Designing a nanobody against a Pseudoalteromonas MaoC-like protein

The target is a MaoC-like domain-containing protein from Pseudoalteromonas, and the sequence used here may be a single domain of it. The site lies mostly on beta strands, with a few loop residues, and mixes acidic side chains with lysines and hydrophobic patches.

Target sequence: MILENIVFEEIEIGLNVSVARTVKTSDVIGFAALTGDYNPVHLNEEYAKNTRFHGVVAHGMWTASHISALIGTQLPGPGSIYLSQELKFVAPVMIGDVITTKVTVIDKDFEHGFVTLDCQCTNQNKEEVVFGIATILAPKEKQFIEVIEPTVKVYDKIS

Starting nanobody sequence: QVQLVESGGGLVQAGGSLRLSCAASGAISDFHLMTWFRQAPGKEREFVAAVRPRIDRKTYLPSVKGRFTISRDNAKNTVYLQMSSLKPEDTAVYYCGGLRYTSDSGSTLTRYWGQGTQVTVSS

A model of the two together, with the target as the first chain:
Amino acid sequence: MILENIVFEEIEIGLNVSVARTVKTSDVIGFAALTGDYNPVHLNEEYAKNTRFHGVVAHGMWTASHISALIGTQLPGPGSIYLSQELKFVAPVMIGDVITTKVTVIDKDFEHGFVTLDCQCTNQNKEEVVFGIATILAPKEKQFIEVIEPTVKVYDKIS
Amino acid sequence: QVQLVESGGGLVQAGGSLRLSCAASGAISDFHLMTWFRQAPGKEREFVAAVRPRIDRKTYLPSVKGRFTISRDNAKNTVYLQMSSLKPEDTAVYYCGGLRYTSDSGSTLTRYWGQGTQVTVSS
Repeated sequence: MILENIVFEEIEIGLNVSVARTVKTSDVIGFAALTGDYNPVHLNEEYAKNTRFHGVVAHGMWTASHISALIGTQLPGPGSIYLSQELKFVAPVMIGDVITTKVTVIDKDFEHGFVTLDCQCTNQNKEEVVFGIATILAPKEKQFIEVIEPTVKVYDKIS
Repeated sequence: QVQLVESGGGLVQAGGSLRLSCAASGAISDFHLMTWFRQAPGKEREFVAAVRPRIDRKTYLPSVKGRFTISRDNAKNTVYLQMSSLKPEDTAVYYCGGLRYTSDSGSTLTRYWGQGTQVTVSS
């Protein structure tokens, strides 16, 4: 597939992109394996049943990581430099939830070439589960880059 | 517990004006960001305007720039959206949002939303 970036001069206030994903068990296991976050609340159903969540929950950072995916691939896309991110985790995310992540341009700094993004993750009930603010150095040069989506197989070895 | 309450919506003819108010139950000067979003029937919520109160920096959706003005009255803890030269495509529920650091349980970023106020512009 071809990624097209959006350079600073093309970025208008109000521009937005979003993505929706259903949370899968393999996402949670894969994130744990990749990051080393083996907190049993994410991986062990028996343990998680006895928490305030009454079941396994996805890592808050897995949910929030989709903000980075939108920024890096779509708005502004390739050539973006991720400068800062404020985040708040406001509700648990469960396997089977449908999470919509949306970023919206709310400010531009013409002196430094910065773009400020309002960031939001909502569930299937339109409830915010994550919100935040990102500051991005926008790309200066237009790019069209072919990418190949990587494939990963996840095996559950809990036994 | 900060609350945001919008008012000032209503029915207006194209070319007309309305002033929306967003009353906060706490000081608006403590907010990092105050925003207006809108949602038309069958569409997703759309950014309209923002102000960063501490530095008085204002931003606007291009289609409303020059017609809408965001402002604030710190004494009344209120943010306004003055809308003029209204068009039928401005018809939506308008939501006030606020982003604030709270100290009730440490420095915690908190987002507040109002319940919305309906604006209807007839042609």

Residues are numbered sequentially along each chain, without an antibody numbering scheme. All structures and outcomes described here are predictions from a model, and none has been checked by experiment.

In the starting complex, the binder's CDR2 loop brings Arg52, Arg57 and Thr59 to the target around Asp107. In CDR3, Leu99, Leu109 and Arg111 gather at the target's Phe131, while Tyr101 reaches the target's Glu86. The binder's framework also takes part, with Phe47 resting against target residues Ile13, Gly14 and Ile106. Each candidate carries a mutation made on the incumbent, the best design so far, and is compared with it.

What happens with serine in place of the binder's Arg111? The modelled interface deteriorates sharply. This CDR3 arginine forms salt bridges with the target's Asp118 and Glu128 and lies against Phe131. Serine is short and uncharged, so it probably cannot do the same work, although the candidate is placed too uncertainly for its contacts to be read. The starting design remains the incumbent.

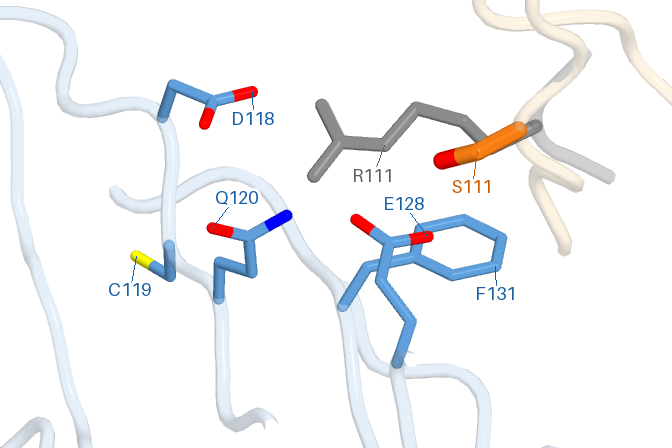
Serine (orange) in place of Arg111 (gray), overlaid on the earlier design's pose, with target residues including Asp118, Glu128 and Phe131 in blue. These views use one predicted model apiece and draw its polar contacts as dashes; the description keeps to bonds found in a majority of the models.

How does valine fare in place of Arg52, in the binder's CDR2? It causes a large deterioration in the modelled interface and is dropped. Arg52 pairs with the target's Asp107 and hydrogen-bonds to Thr116. No reliable arrangement emerges with valine, plausibly because a small hydrocarbon side chain offers neither a charge nor a hydrogen-bond donor.

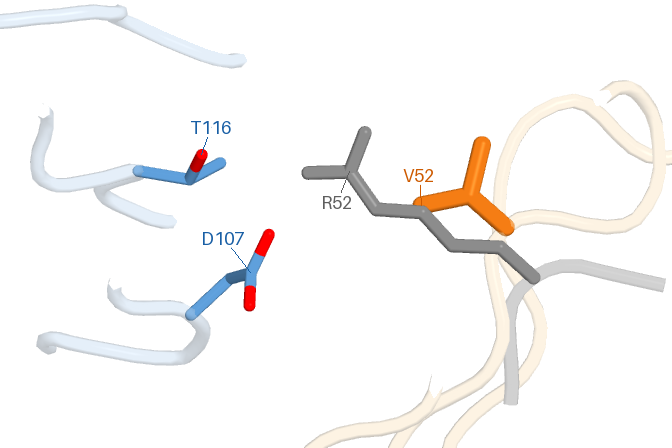
Valine in place of Arg52, with the target's Asp107 and Thr116.

What about aspartate in place of Arg57, in the same loop? Again the modelled interface deteriorates badly, and the incumbent stays. The arginine lies along the target's Asp107, forms a salt bridge with it and hydrogen-bonds to the backbone of Lys108. Aspartate would bring a negative charge toward Asp107, but repulsion is only an inference, since the model cannot position this candidate with confidence.

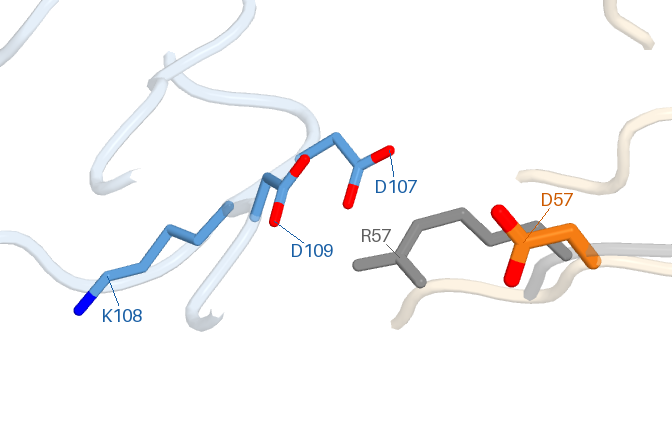
Aspartate in place of Arg57, overlaid on the earlier design's pose, with the target's Asp107, Lys108 and Asp109.

What does lysine do in place of the binder's Tyr101? The modelled interface improves. At this CDR3 position, tyrosine makes a hydrogen bond to the target's Glu86, whereas lysine makes a salt bridge with it. A flexible, positively charged side chain seems to complement the carboxylate better than a neutral hydroxyl does. The Lys101 candidate becomes the incumbent.

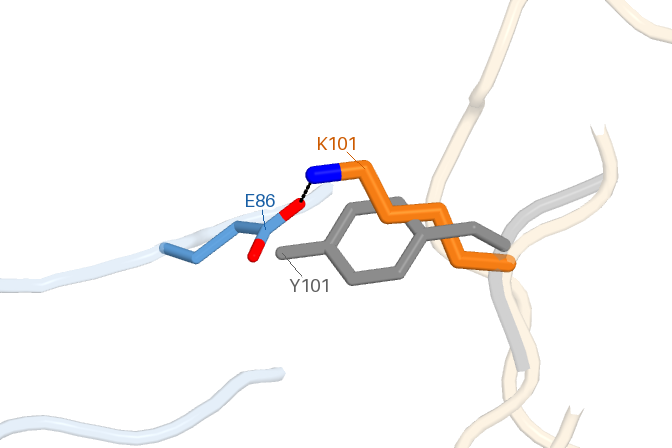
Lysine in place of Tyr101, with the target's Glu86.

How does the design respond to phenylalanine in place of Leu99, also in CDR3? The modelled interface is essentially unchanged, so leucine stays. Leucine touches the target's Phe131, while the larger ring also reaches Asp118, Gly132 and Ile133. Nearby, the binder's Leu109 gains contact with Gly132 but loses its backbone hydrogen bond to the target's Lys88, which now bonds to the binder's Thr110. Broader contact brings no clear net gain in this candidate.

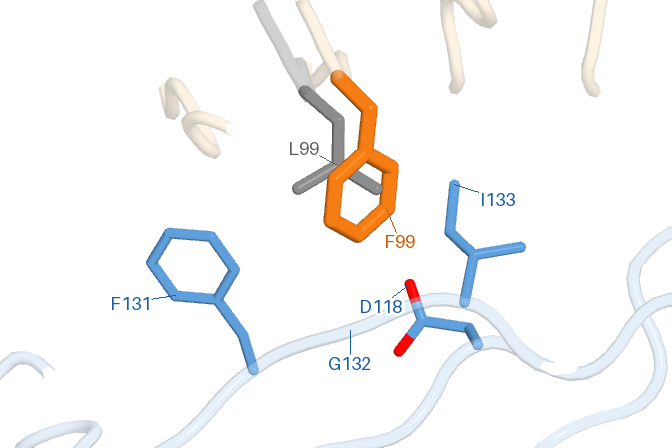
Phenylalanine in place of Leu99, with the target's Asp118, Phe131, Gly132 and Ile133.

What follows from asparagine in place of the binder's Arg57? The modelled interface deteriorates severely, and the mutation is discarded. The incumbent's arginine rests against the target's Asp107 and pairs with its charge, while the candidate has no dependable pose to inspect. Because asparagine is neutral, repulsion cannot account for both this result and the aspartate result. Loss of positive charge or of reach would fit both.

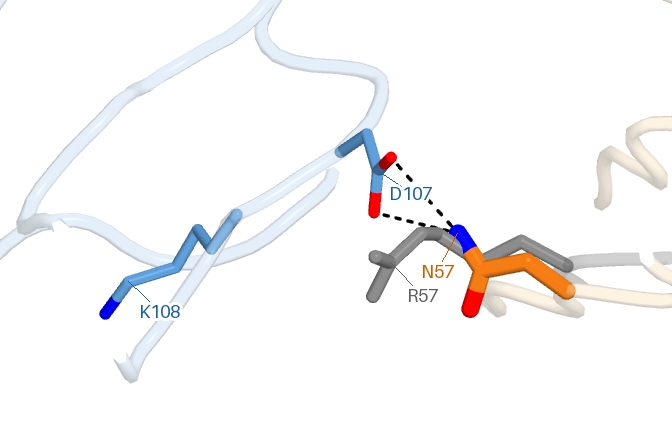
Asparagine in place of Arg57, with the target's Asp107 and Lys108.

And what of lysine in place of the binder's Arg57? The modelled interface holds about level. Lysine preserves the packing and the salt bridge with the target's Asp107, and it hydrogen-bonds to the backbone of Lys108. Alongside aspartate and asparagine, this suggests that the position needs a long, positive side chain, and that either basic residue can serve. With no clear gain, the incumbent keeps arginine.

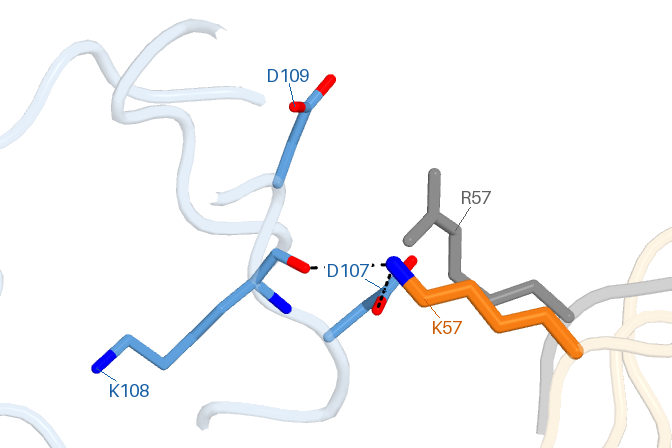
Lysine in place of Arg57, with the target's Asp107, Lys108 and Asp109.

What is the effect of isoleucine in place of the binder's Arg111? The modelled interface deteriorates steeply, so arginine is retained. In principle a hydrophobic side chain could sit against the target's Phe131, but it cannot reproduce arginine's salt bridges to Asp118 and Glu128. That loss is a likely cause, though the predicted placement is too doubtful to show what isoleucine touches.

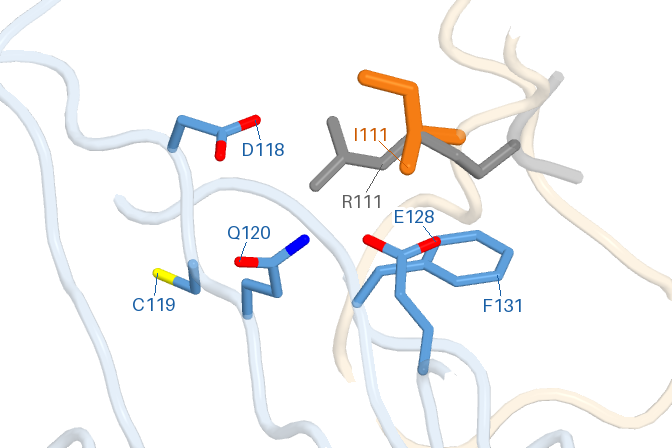
Isoleucine in place of Arg111, overlaid on the earlier design's pose, with target residues including Asp118, Glu128 and Phe131.

What happens in the binder's CDR1 with isoleucine in place of Leu33? This mutation improves the modelled interface and joins Lys101 in the incumbent. Both isomers lie against the target's Ile106, and the binder's Arg52 now also packs against the target's Asp107. Isoleucine branches closer to the backbone and may adjust the local fit, but such similar contacts do not fully explain the gain.

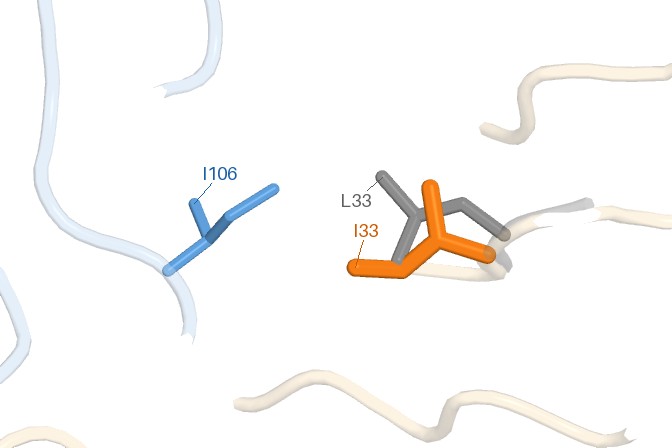
Isoleucine in place of Leu33, with the target's Ile106.

What if the binder regains its original tyrosine in place of Lys101? The modelled interface deteriorates greatly, and lysine stays. The salt bridge to the target's Glu86 gives way to a hydrogen bond and packing. The binder's Leu99 gains contact with the target's Ile133, but its Arg52 stops packing against Asp107 and its Thr108 loses a hydrogen bond to the target's Lys88. Tested in either direction, the exchange points to a preference for positive charge opposite Glu86.

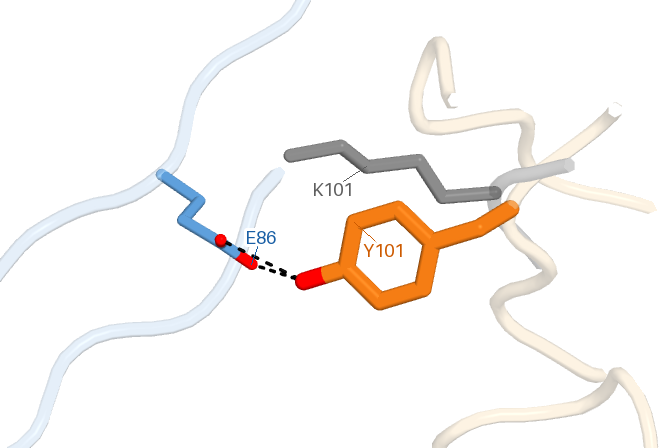
Tyrosine in place of Lys101, with the target's Glu86.

How does phenylalanine in place of Leu99 fare in the present incumbent? This time the modelled interface improves, and Phe99 is carried forward. As before, the ring extends contact from the target's Phe131 to Asp118, Gly132 and Ile133, while the binder's Leu109 picks up Gly132 and gives up its backbone hydrogen bond to Lys88. Fuller coverage of this largely nonpolar patch plausibly helps. Only the binder's Ile33 distinguishes this candidate from the earlier phenylalanine one, and the contacts do not reveal why the outcomes differ.

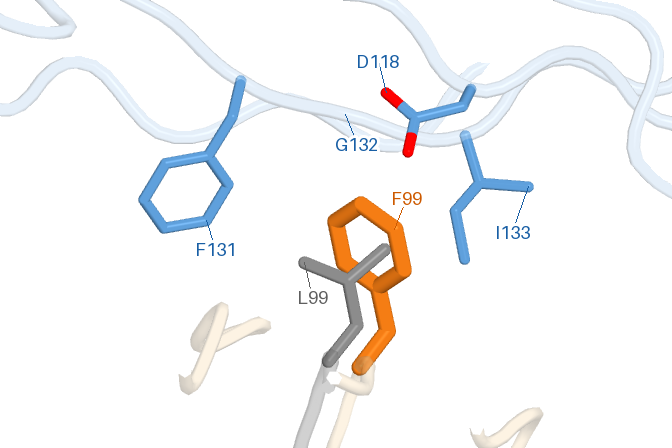
Phenylalanine in place of Leu99, shown with target residues Asp118, Phe131, Gly132 and Ile133.

What does glutamate bring in place of Leu109, in the binder's CDR3? The modelled interface deteriorates heavily, leaving the incumbent as it is. Leucine nestles against the target's Glu86, Gly132 and Ile133. Of these, glutamate touches only Glu86, setting like charges close together. The binder's Thr110 also loses its hydrogen bond to Lys88, although its Phe37 gains contact with the target's Asp118. Repulsion and lost hydrophobic packing probably both contribute.

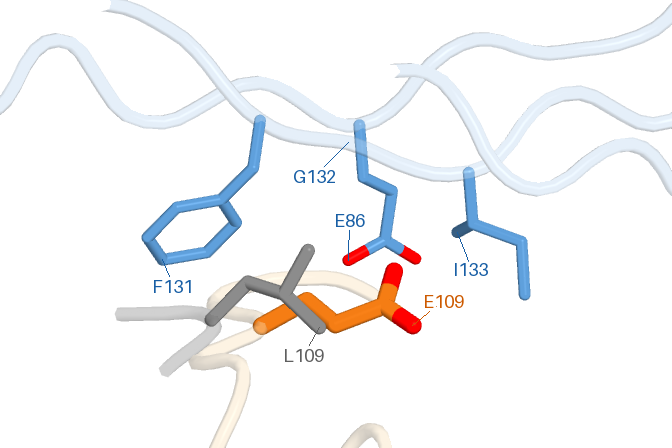
Glutamate in place of Leu109, with the target's Glu86, Phe131, Gly132 and Ile133.

How does tyrosine perform in place of the binder's Arg111? A large deterioration of the modelled interface rules it out. The ring still meets the target's Phe131, but the salt bridges from this position to Asp118 and Glu128 vanish. The binder's Arg45 pairs with Glu128 instead and its Phe37 meets Asp118, while its Phe47, Pro62 and Phe99 lose touch with the target's Gly14, Glu12 and Asp118, respectively. Aromatic packing apparently cannot make up for the missing charge.

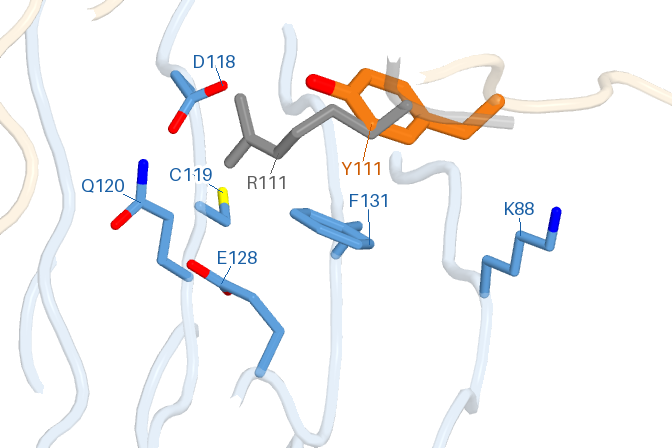
Tyrosine in place of Arg111, with target residues including Lys88, Asp118, Glu128 and Phe131.

What comes of asparagine in place of that same Arg111? Here too the modelled interface deteriorates sharply, and arginine remains. Asparagine makes no persistent contact with the target, giving up Asp118, Glu128 and Phe131 alike. The binder's Phe37, Phe47, Pro62 and Phe99 change contacts just as they do with tyrosine. Polarity alone seems insufficient where arginine supplies both length and charge.

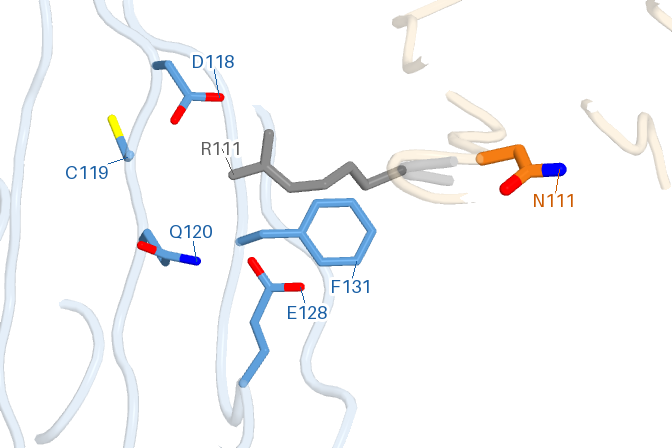
Asparagine in place of Arg111, with target residues including Asp118, Glu128 and Phe131.

What happens next door, with glutamine in place of the binder's Thr110? The modelled interface stays much the same, and threonine is kept. Its hydrogen bond to the target's Lys88 disappears, and glutamine only grazes Lys88 and Phe131. This suggests that the bond contributes little, so a contact seen in a structure need not be one the design depends on.

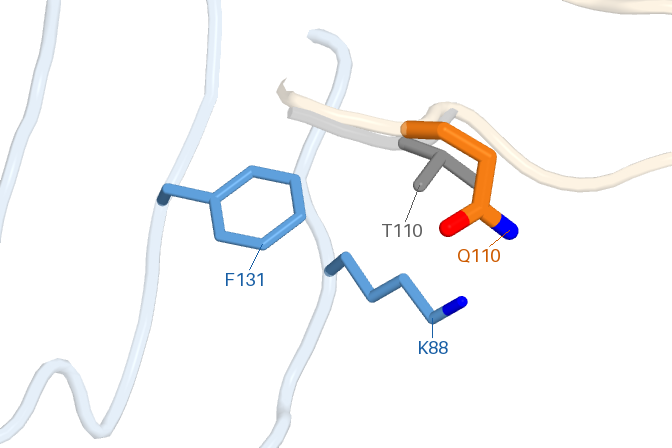
Glutamine in place of Thr110, with the target's Lys88 and Phe131.

What results from aspartate in place of the binder's Phe99? The modelled interface deteriorates severely, so phenylalanine stays. Aspartate retains packing only with the target's Phe131 and puts a negative charge near Asp118. Elsewhere, the binder's Arg57 and Pro62 shift their contacts, and its Thr110 loses the hydrogen bond to Lys88. Since leucine and phenylalanine are both accommodated here, the likely problems are charge repulsion and reduced nonpolar surface.

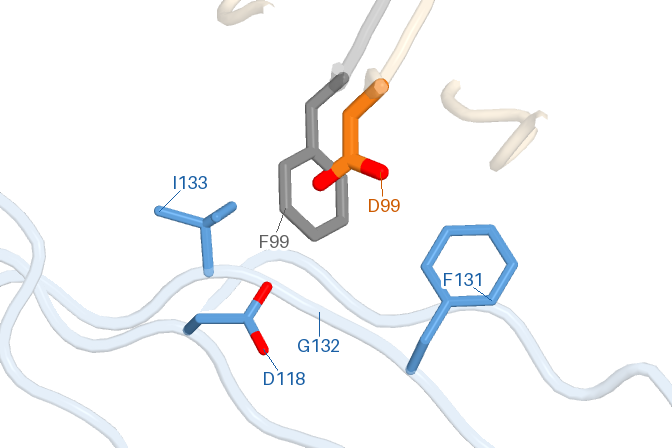
Aspartate in place of Phe99, with the target's Asp118, Phe131, Gly132 and Ile133.

The best design overall has isoleucine in place of Leu33, phenylalanine in place of Leu99 and lysine in place of Tyr101. Its modelled interface is greatly improved over the start and is predicted with confidence.

Final nanobody sequence: QVQLVESGGGLVQAGGSLRLSCAASGAISDFHIMTWFRQAPGKEREFVAAVRPRIDRKTYLPSVKGRFTISRDNAKNTVYLQMSSLKPEDTAVYYCGGFRKTSDSGSTLTRYWGQGTQVTVSS

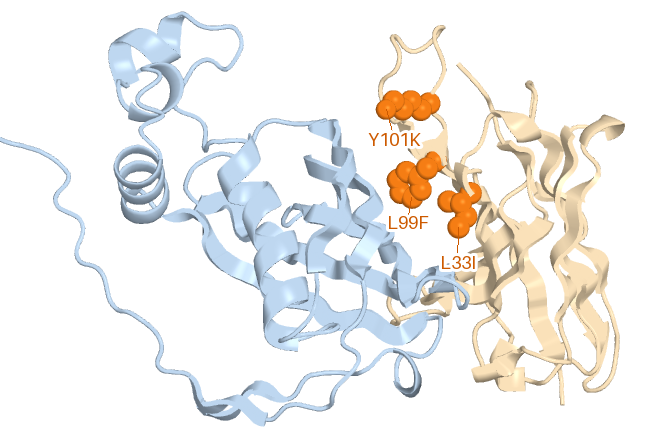
The whole final complex, with the target in pale blue, the binder in pale orange and the side chains that differ from the start as orange spheres.

Against this target, the predictions favor long, positive binder side chains facing the acidic residues: Arg111 at Asp118 and Glu128, Lys101 at Glu86, and Arg52 together with arginine or lysine at position 57 at Asp107. They also favor hydrophobic packing, with the binder's Ile33 on Ile106, its Leu109 on Gly132 and Ile133, and its Phe99 across Phe131 to Ile133, although the ring shows an advantage only with Ile33 present. Binder position 110 appears more forgiving, accepting threonine or glutamine. The predictions argue against removing the positive charge at binder positions 52, 57, 101 or 111, and against acidic side chains at 57, 99 or 109, where they would face the target's own carboxylates.